Designing a minibinder for a PRC-barrel domain

The surface to be covered combines a patch of beta strand, a loop carrying a phenylalanine and consecutive prolines, and a flanking helical region. It belongs to a PRC-barrel domain-containing protein from unclassified Bacillota, and the binder is a helical miniprotein of 63 residues. Every structure and outcome here is computed; nothing has been measured.

Target sequence: MIRILDLIGRPVLTIDEGASTGKVSGVLVNSVTGEVTALVVALNDAFEPPRAVPVALVQGVGEDAVMIENSSALVEFSQSPGLRAMGRLDSQIRGLPVVAATGKCLGHVADLLINMETGRVEAYEVAQPAGAGAVGGAGDARAEGAAGGLLPAAMVATIGRDAVIAAAGAELRPMEERSREGEGREAGGERG

Starting binder: SIEFAIEAFEKIMKTLDKKSKEEREKGIDSLEMRIEVNADTPEEEKEGRRLLEEFKKQVKKLN

Structure prediction before any mutation:
Amino acid sequence: MIRILDLIGRPVLTIDEGASTGKVSGVLVNSVTGEVTALVVALNDAFEPPRAVPVALVQGVGEDAVMIENSSALVEFSQSPGLRAMGRLDSQIRGLPVVAATGKCLGHVADLLINMETGRVEAYEVAQPAGAGAVGGAGDARAEGAAGGLLPAAMVATIGRDAVIAAAGAELRPMEERSREGEGREAGGERG
Amino acid sequence: SIEFAIEAFEKIMKTLDKKSKEEREKGIDSLEMRIEVNADTPEEEKEGRRLLEEFKKQVKKLN
Repeated sequence: MIRILDLIGRPVLTIDEGASTGKVSGVLVNSVTGEVTALVVALNDAFEPPRAVPVALVQGVGEDAVMIENSSALVEFSQSPGLRAMGRLDSQIRGLPVVAATGKCLGHVADLLINMETGRVEAYEVAQPAGAGAVGGAGDARAEGAAGGLLPAAMVATIGRDAVIAAAGAELRPMEERSREGEGREAGGERG
Repeated sequence: SIEFAIEAFEKIMKTLDKKSKEEREKGIDSLEMRIEVNADTPEEEKEGRRLLEEFKKQVKKLN
């Protein structure tokens, strides 16, 4: 399971030539099905618009690189309304408020957790300006260290234009490592 | 991060005057899409649009 922001900036290399084509600069998500549609690649030639690699053509995702068979896996967006046709950009989902069907605001989308082996969004990282710091929260949608957690993709009813709607009983879960480590280290350091 | 778009802008500007009209216009499309993909906040989007308008002015001067 990978945070999309950790994938951003990772080089994209071809297996057939060992050539660098560019870097991952975004992820397209089908917000209706929860599928990762494609990786967006900022090409090394700055005069070339970014291209997309459909998820089925991604041969591997390592810590150091994303592997594709050859440059034909890079599909142009500029020939039609292709960018929007391939789904929602991670950047268009990041920052959206997360609201339970009851009307309760849970926070905002800080990032998405994806599984590149299954091609699916697994969870949404949600930052909570109103969590432990219940006053105005962070003014920046990307503020880190605010109280928050993970919203499993199964608890998401709708990824709308202006908000992510969670199921009525949805509650954020602790981030497995980051949330537990941060809370435990600070609480442990103070109490233990 | 908008830094992808800023990096592209800086690289494009280094050789913009040596490019053809078609290549300069392709640079506009490249920069616009990089802004769209990489802006994480409304503030970054505004910064990217400002950058794009400045770039369009430079292209117009050279064309």

The binder's first two helices supply most of the contacts. Each variant is made from the incumbent, the best design so far, and compared with it.

Q: What happens when binder Ser30 and Arg34 both change to Tyr? Ser30 hydrogen-bonds to the target backbone at Ala46 and Glu48, and Arg34 does so at Leu43, Asp45 and Glu48.

A: The pair is predicted to be strongly deleterious. Both rings lie against the target loop, but of those hydrogen bonds only the one from position 34 to Glu48 remains, and binder Lys26 loses its salt bridge to Glu48. Bulk probably displaces close polar contacts, though neither edit can be singled out.

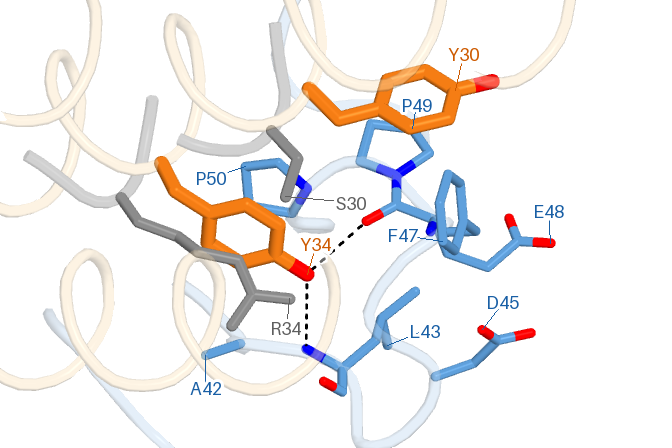
Ser30 to Tyr and Arg34 to Tyr near target Phe47 through Pro50, with old side chains gray, new ones orange and target residues blue. These views use one predicted model apiece and draw its polar contacts as dashes; the text goes by what most predictions agree on, which may be fewer bonds.

Q: Binder Glu44, in the third helix, has no lasting contact with the target. What does Glu44 to Arg do?

A: This variant is less likely to bind, by the model. Arg44 finds no partner either, and the salt bridge from binder Asp40 to target Arg94 disappears. Added positive charge may disturb that pairing indirectly.

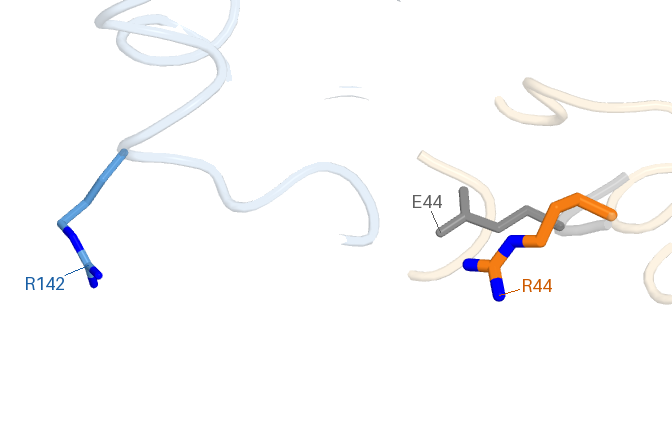
Glu44 to Arg, shown with target Arg142.

Q: Binder Lys19 rests against target Phe47, which binder Glu23 only grazes. How does Lys19 to Ile with Glu23 to Asp fare?

A: The combination is predicted to be deleterious. Both positions meet Phe47 much as before. Elsewhere, the first helix gains contacts while the second loses its hold on target Pro49 at binder Lys26 and on target Phe77 at binder Met33. The local contacts offer no clear explanation.

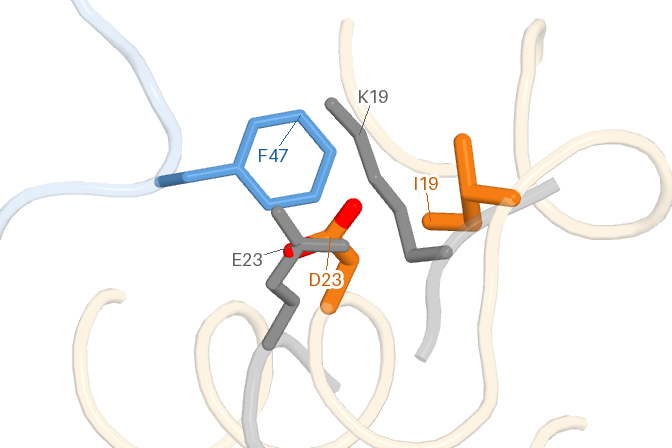
Lys19 to Ile and Glu23 to Asp beside target Phe47.

Q: Return to binder Glu44, which has no regular target partner. What about Glu44 to Gln?

A: The edit is predicted to be neutral, and the incumbent stays. Gln44 also stays clear of the target, and the salt bridge from binder Glu36 to target Arg84 lapses at no evident cost. Negative charge at 44 seems dispensable, so the earlier penalty more likely came from adding arginine.

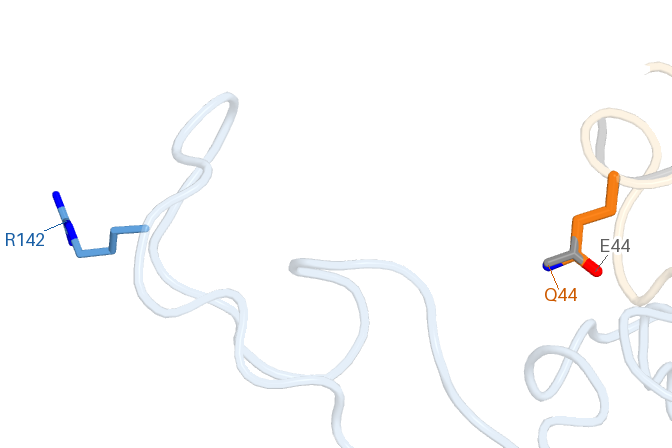
Glu44 to Gln, shown with target Arg142.

Q: Suppose Glu36 to Arg accompanies Glu44 to Leu. Binder Glu36 pairs with target Arg84, while Glu44 has no partner. What follows?

A: By the model, binding becomes much less likely. Neither new residue keeps hold of the target. The previous variant tolerated losing the salt bridge, so repulsion between Arg36 and target Arg84 is a more plausible cause, although Leu44 may contribute.

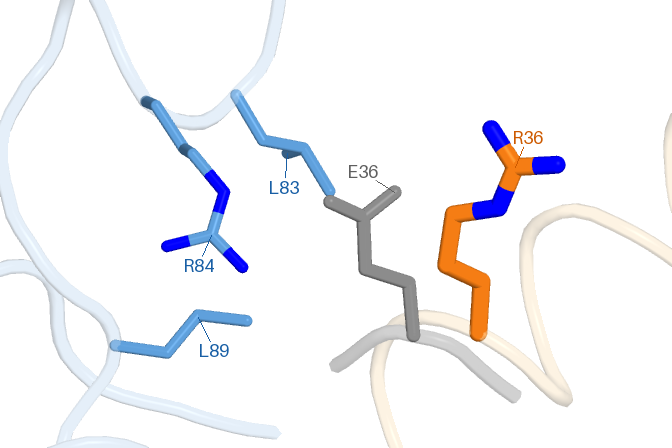
Glu36 to Arg near target Leu83, Arg84 and Leu89.

Q: Binder Leu16 touches target Phe47, and Ser30 bonds to the backbone on either side of it. What comes of Leu16 to Tyr plus Ser30 to Trp?

A: The predicted effect is severely deleterious. The binder shifts on the target, and Tyr16 leaves the interface. Trp30 touches Phe47 and Pro49 without serine's hydrogen bonds, and binder Lys26 again parts from Glu48. Crowding at the loop seems likely, but either ring could be responsible.

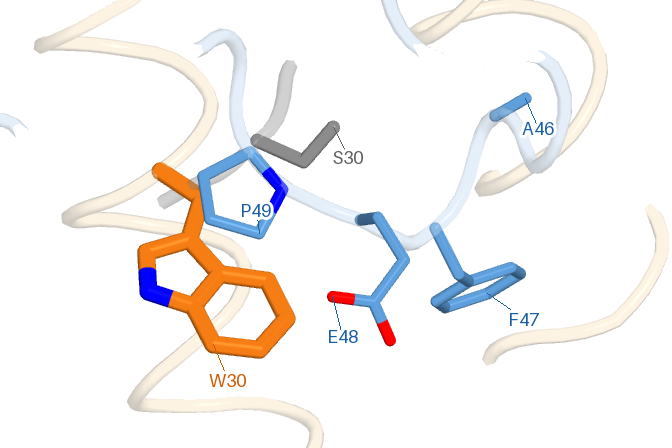
Ser30 to Trp beside target Ala46 through Pro49.

Q: Binder Thr41 sits in a loop without any persistent target contact. Does Thr41 to Tyr change anything?

A: The model finds binding about as likely as before, so the edit is not kept. Tyr41 merely brushes target Arg94 and Gly95, presumably burying too little surface to matter.

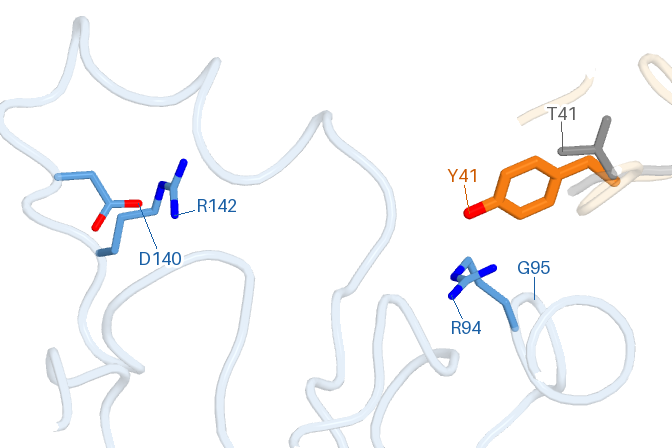
Thr41 to Tyr near target Arg94 and Gly95.

Q: Binder Val37 lies against target Ser25, Val40 and Leu89, and its backbone hydrogen-bonds to Ser91. What is the effect of Val37 to Ile?

A: It is predicted to be neutral, and the incumbent stands. Ile37 keeps Val40, Leu89 and the bond to Ser91, while exchanging Ser25 for Pro50. This largely nonpolar patch appears to accept either branched side chain.

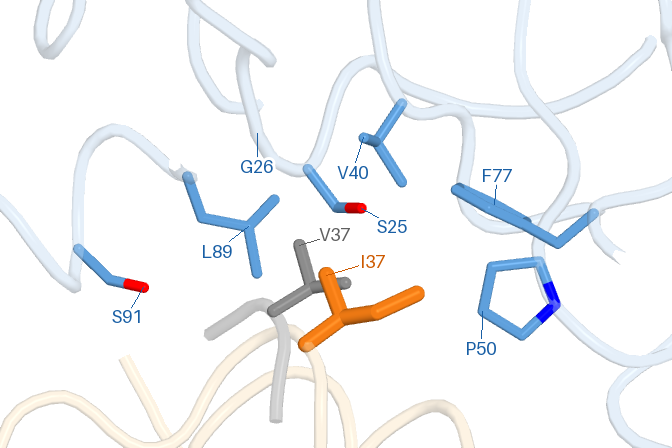
Val37 to Ile among target Ser25, Val40, Pro50, Leu89 and Ser91.

Q: In the first helix, binder Ile12 meets target Ala46 and Phe47. How does Ile12 to Phe do?

A: This variant is far less likely to bind, by the model, which cannot place it on the target with confidence. There are thus no reliable contacts to interpret. A broad, rigid ring may not fit between the helix and the loop.

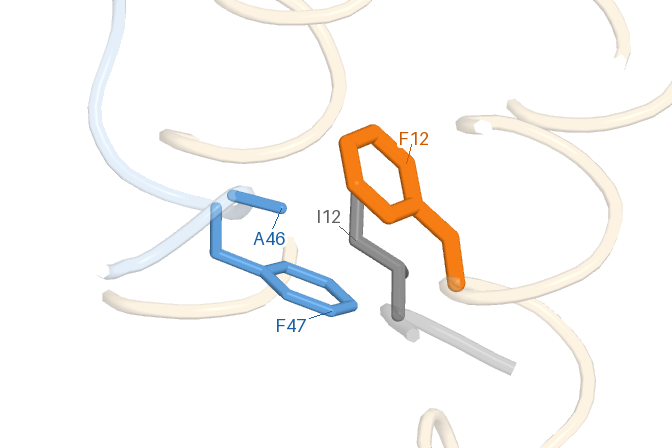
Ile12 to Phe, shown with target Ala46 and Phe47.

Q: And Ile12 to Met, at the same position facing target Ala46 and Phe47?

A: The edit is predicted to be beneficial, and this variant becomes the incumbent. Met12 has the same partners, so the contacts alone do not explain the gain. A flexible, unbranched chain may follow the loop's contour better than isoleucine or phenylalanine, and methionine also suits a helix.

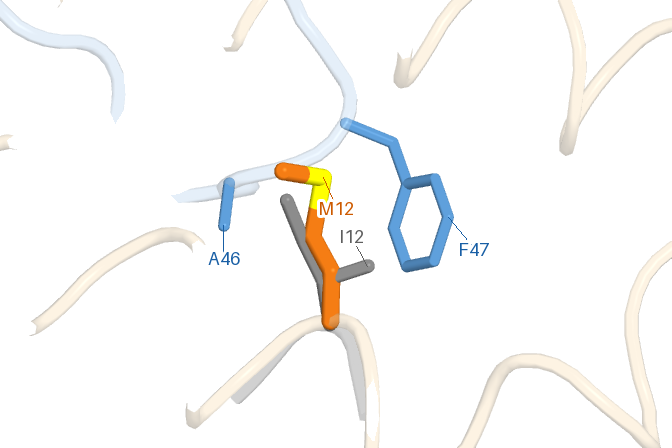
Ile12 to Met against target Ala46 and Phe47.

Q: Binder Ser30 still bonds to the target backbone at Ala46 and Glu48. What does Ser30 to Tyr do by itself?

A: It is predicted to be strongly deleterious. Tyr30 lies along Phe47, Glu48 and Pro49 but gives up serine's hydrogen bonds, and binder Lys26 loses both Glu48 and Pro49. The ring alone is enough to do harm, probably by denying the helix a close approach to the loop.

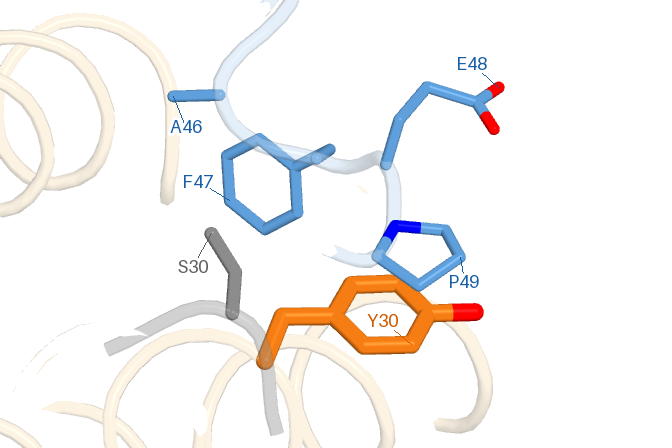
Ser30 to Tyr beside target Ala46 through Pro49.

Q: Binder Arg34 bonds to the target backbone at Leu43, Asp45 and Glu48, while Val37 now touches target Val40, Leu83 and Leu89. What happens with Arg34 to Lys and Val37 to Ile together?

A: The variant is more likely to bind, by the model, and both edits pass into the new incumbent. Lys34 bonds to the backbone of Ala46 and Glu48, and Ile37 reaches Pro50 in place of Leu83. A slimmer side chain at 34 may let the pair settle around Pro50. Ile37 alone was neutral in an earlier design, but Lys34 has not been isolated, so the credit stays with the pair.

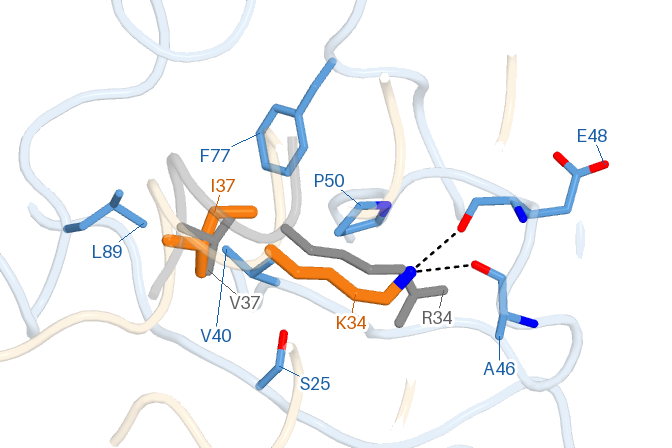
Arg34 to Lys and Val37 to Ile among target Val40, Ala46, Glu48, Pro50 and Leu89.

Q: Binder Met33 covers target Pro49, Pro50 and Phe77, and Ser30 retains its bonds to the loop backbone. How does Ser30 to Thr with Met33 to Glu fare?

A: Together they are predicted to be deleterious. Thr30 touches only Phe47, Glu33 only Pro50, and the bridge from binder Lys26 to target Glu48 breaks. Lost hydrogen bonds or lost nonpolar cover could each account for this.

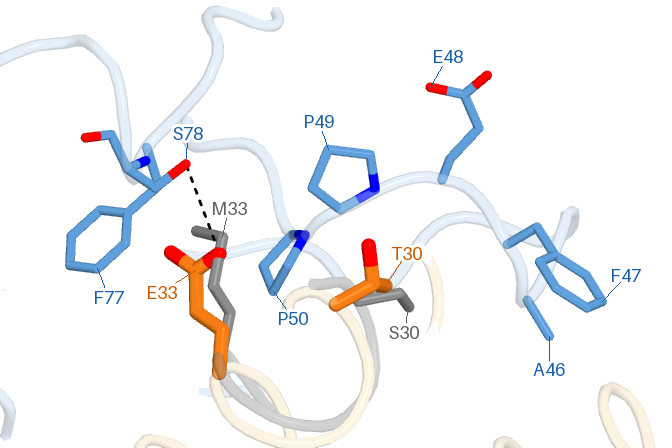
Ser30 to Thr and Met33 to Glu near target Ala46 through Pro50 and Phe77.

Q: Take Ser30 to Thr alone, where the serine bonds to the backbone of target Ala46 and Glu48. What does an added methyl group do?

A: The model makes binding much less likely. Thr30 bonds to the Phe47 backbone instead, binder Lys26 and Lys34 both lose their links to Glu48, and binder Asn38 loses its bond to target Ser25. Even a small branch seems to upset the fit. The previous pair suffered less, so its penalty cannot simply be assigned to Glu33.

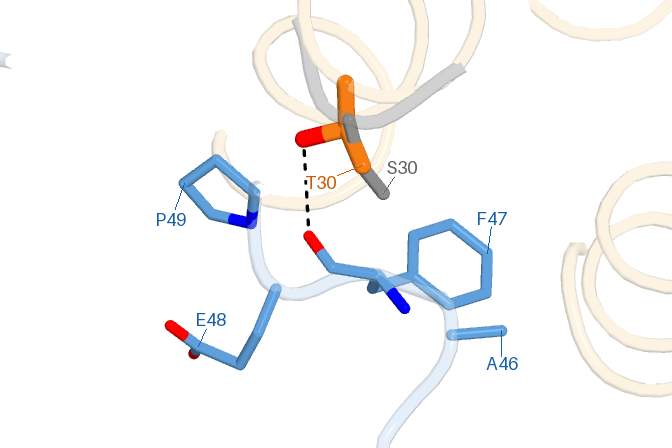
Ser30 to Thr beside target Ala46 through Pro49.

Q: Binder Asn38, late in the second helix, hydrogen-bonds to the backbone of target Ser25. What comes of Asn38 to Tyr?

A: The change is predicted to be beneficial and gives a new incumbent. Tyr38 hydrogen-bonds to Ser25 and lies against it, Val40 and Pro50. Binder Glu7 gains a salt bridge to target Lys23, binder Ser1 bonds to target Ser91, and Ser30 switches a backbone bond from Ala46 to Phe47. Tyrosine probably suits this spot because it covers nonpolar surface while keeping a polar link.

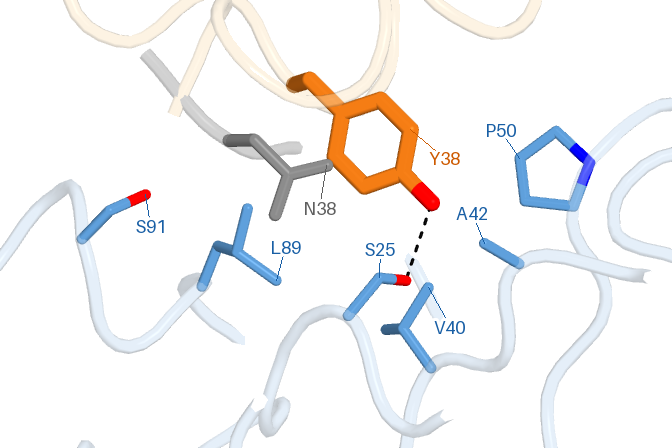
Asn38 to Tyr among target Ser25, Val40 and Pro50.

Q: Binder Lys34 bonds to the backbone of target Ala46 and Glu48 and touches Pro50. What does Lys34 to Ser do?

A: The predicted effect is neutral, and the incumbent keeps its lysine. Ser34 loses those bonds and only skims Pro50. The bonds apparently add little in this design, which suggests that the earlier gain did not rest on them alone.

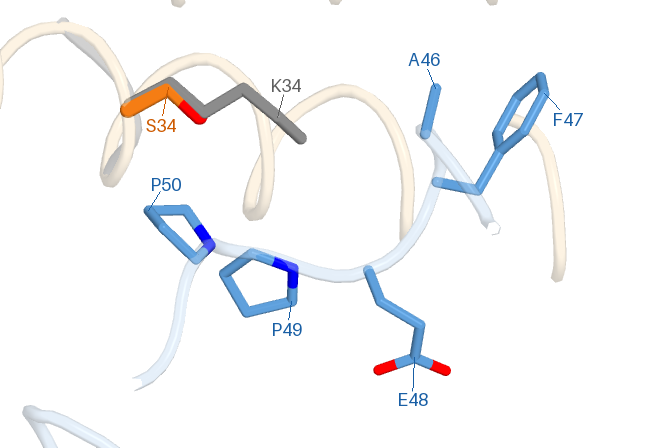
Lys34 to Ser near target Ala46 through Pro50.

The best design overall carries Ile12 to Met, Arg34 to Lys, Val37 to Ile and Asn38 to Tyr. By the model, it is far more likely to bind than the starting design, and its interface is predicted with confidence.

Final binder: SIEFAIEAFEKMMKTLDKKSKEEREKGIDSLEMKIEIYADTPEEEKEGRRLLEEFKKQVKKLN

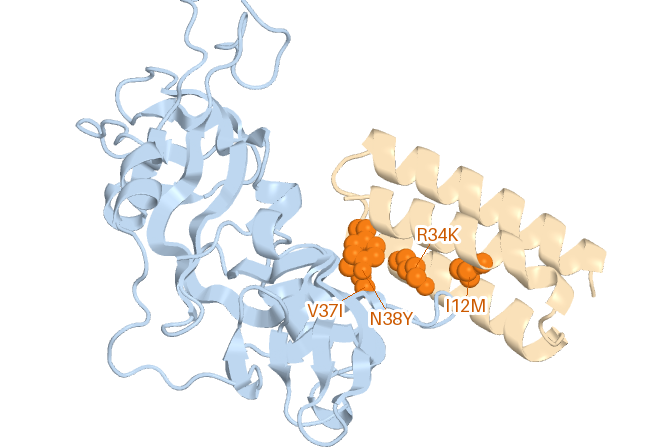
The final complex, with the target pale blue, the binder pale orange and the changed side chains as orange spheres.

What does this target want from a binder? The predictions favor a close fit around its loop from Ala46 to Pro50. That means flexible, nonpolar methionine at binder position 12, with Leu16 and Lys19 alongside it on target Phe47, and a small serine at 30 bonding to the loop backbone. Binder Met33 and Ile37 supply nonpolar cover over the prolines and target Phe77, while position 34 accepts lysine or serine. At 38, the predictions favor tyrosine spanning target Ser25, Val40 and Pro50. Binder Phe4 and Glu7 complete the edge near target Lys23.

The predictions argue against phenylalanine at binder position 12, any of the larger residues tried at 30, and arginine at 44. Arginine at 36, facing target Arg84, is also suspect, though it was never tried alone.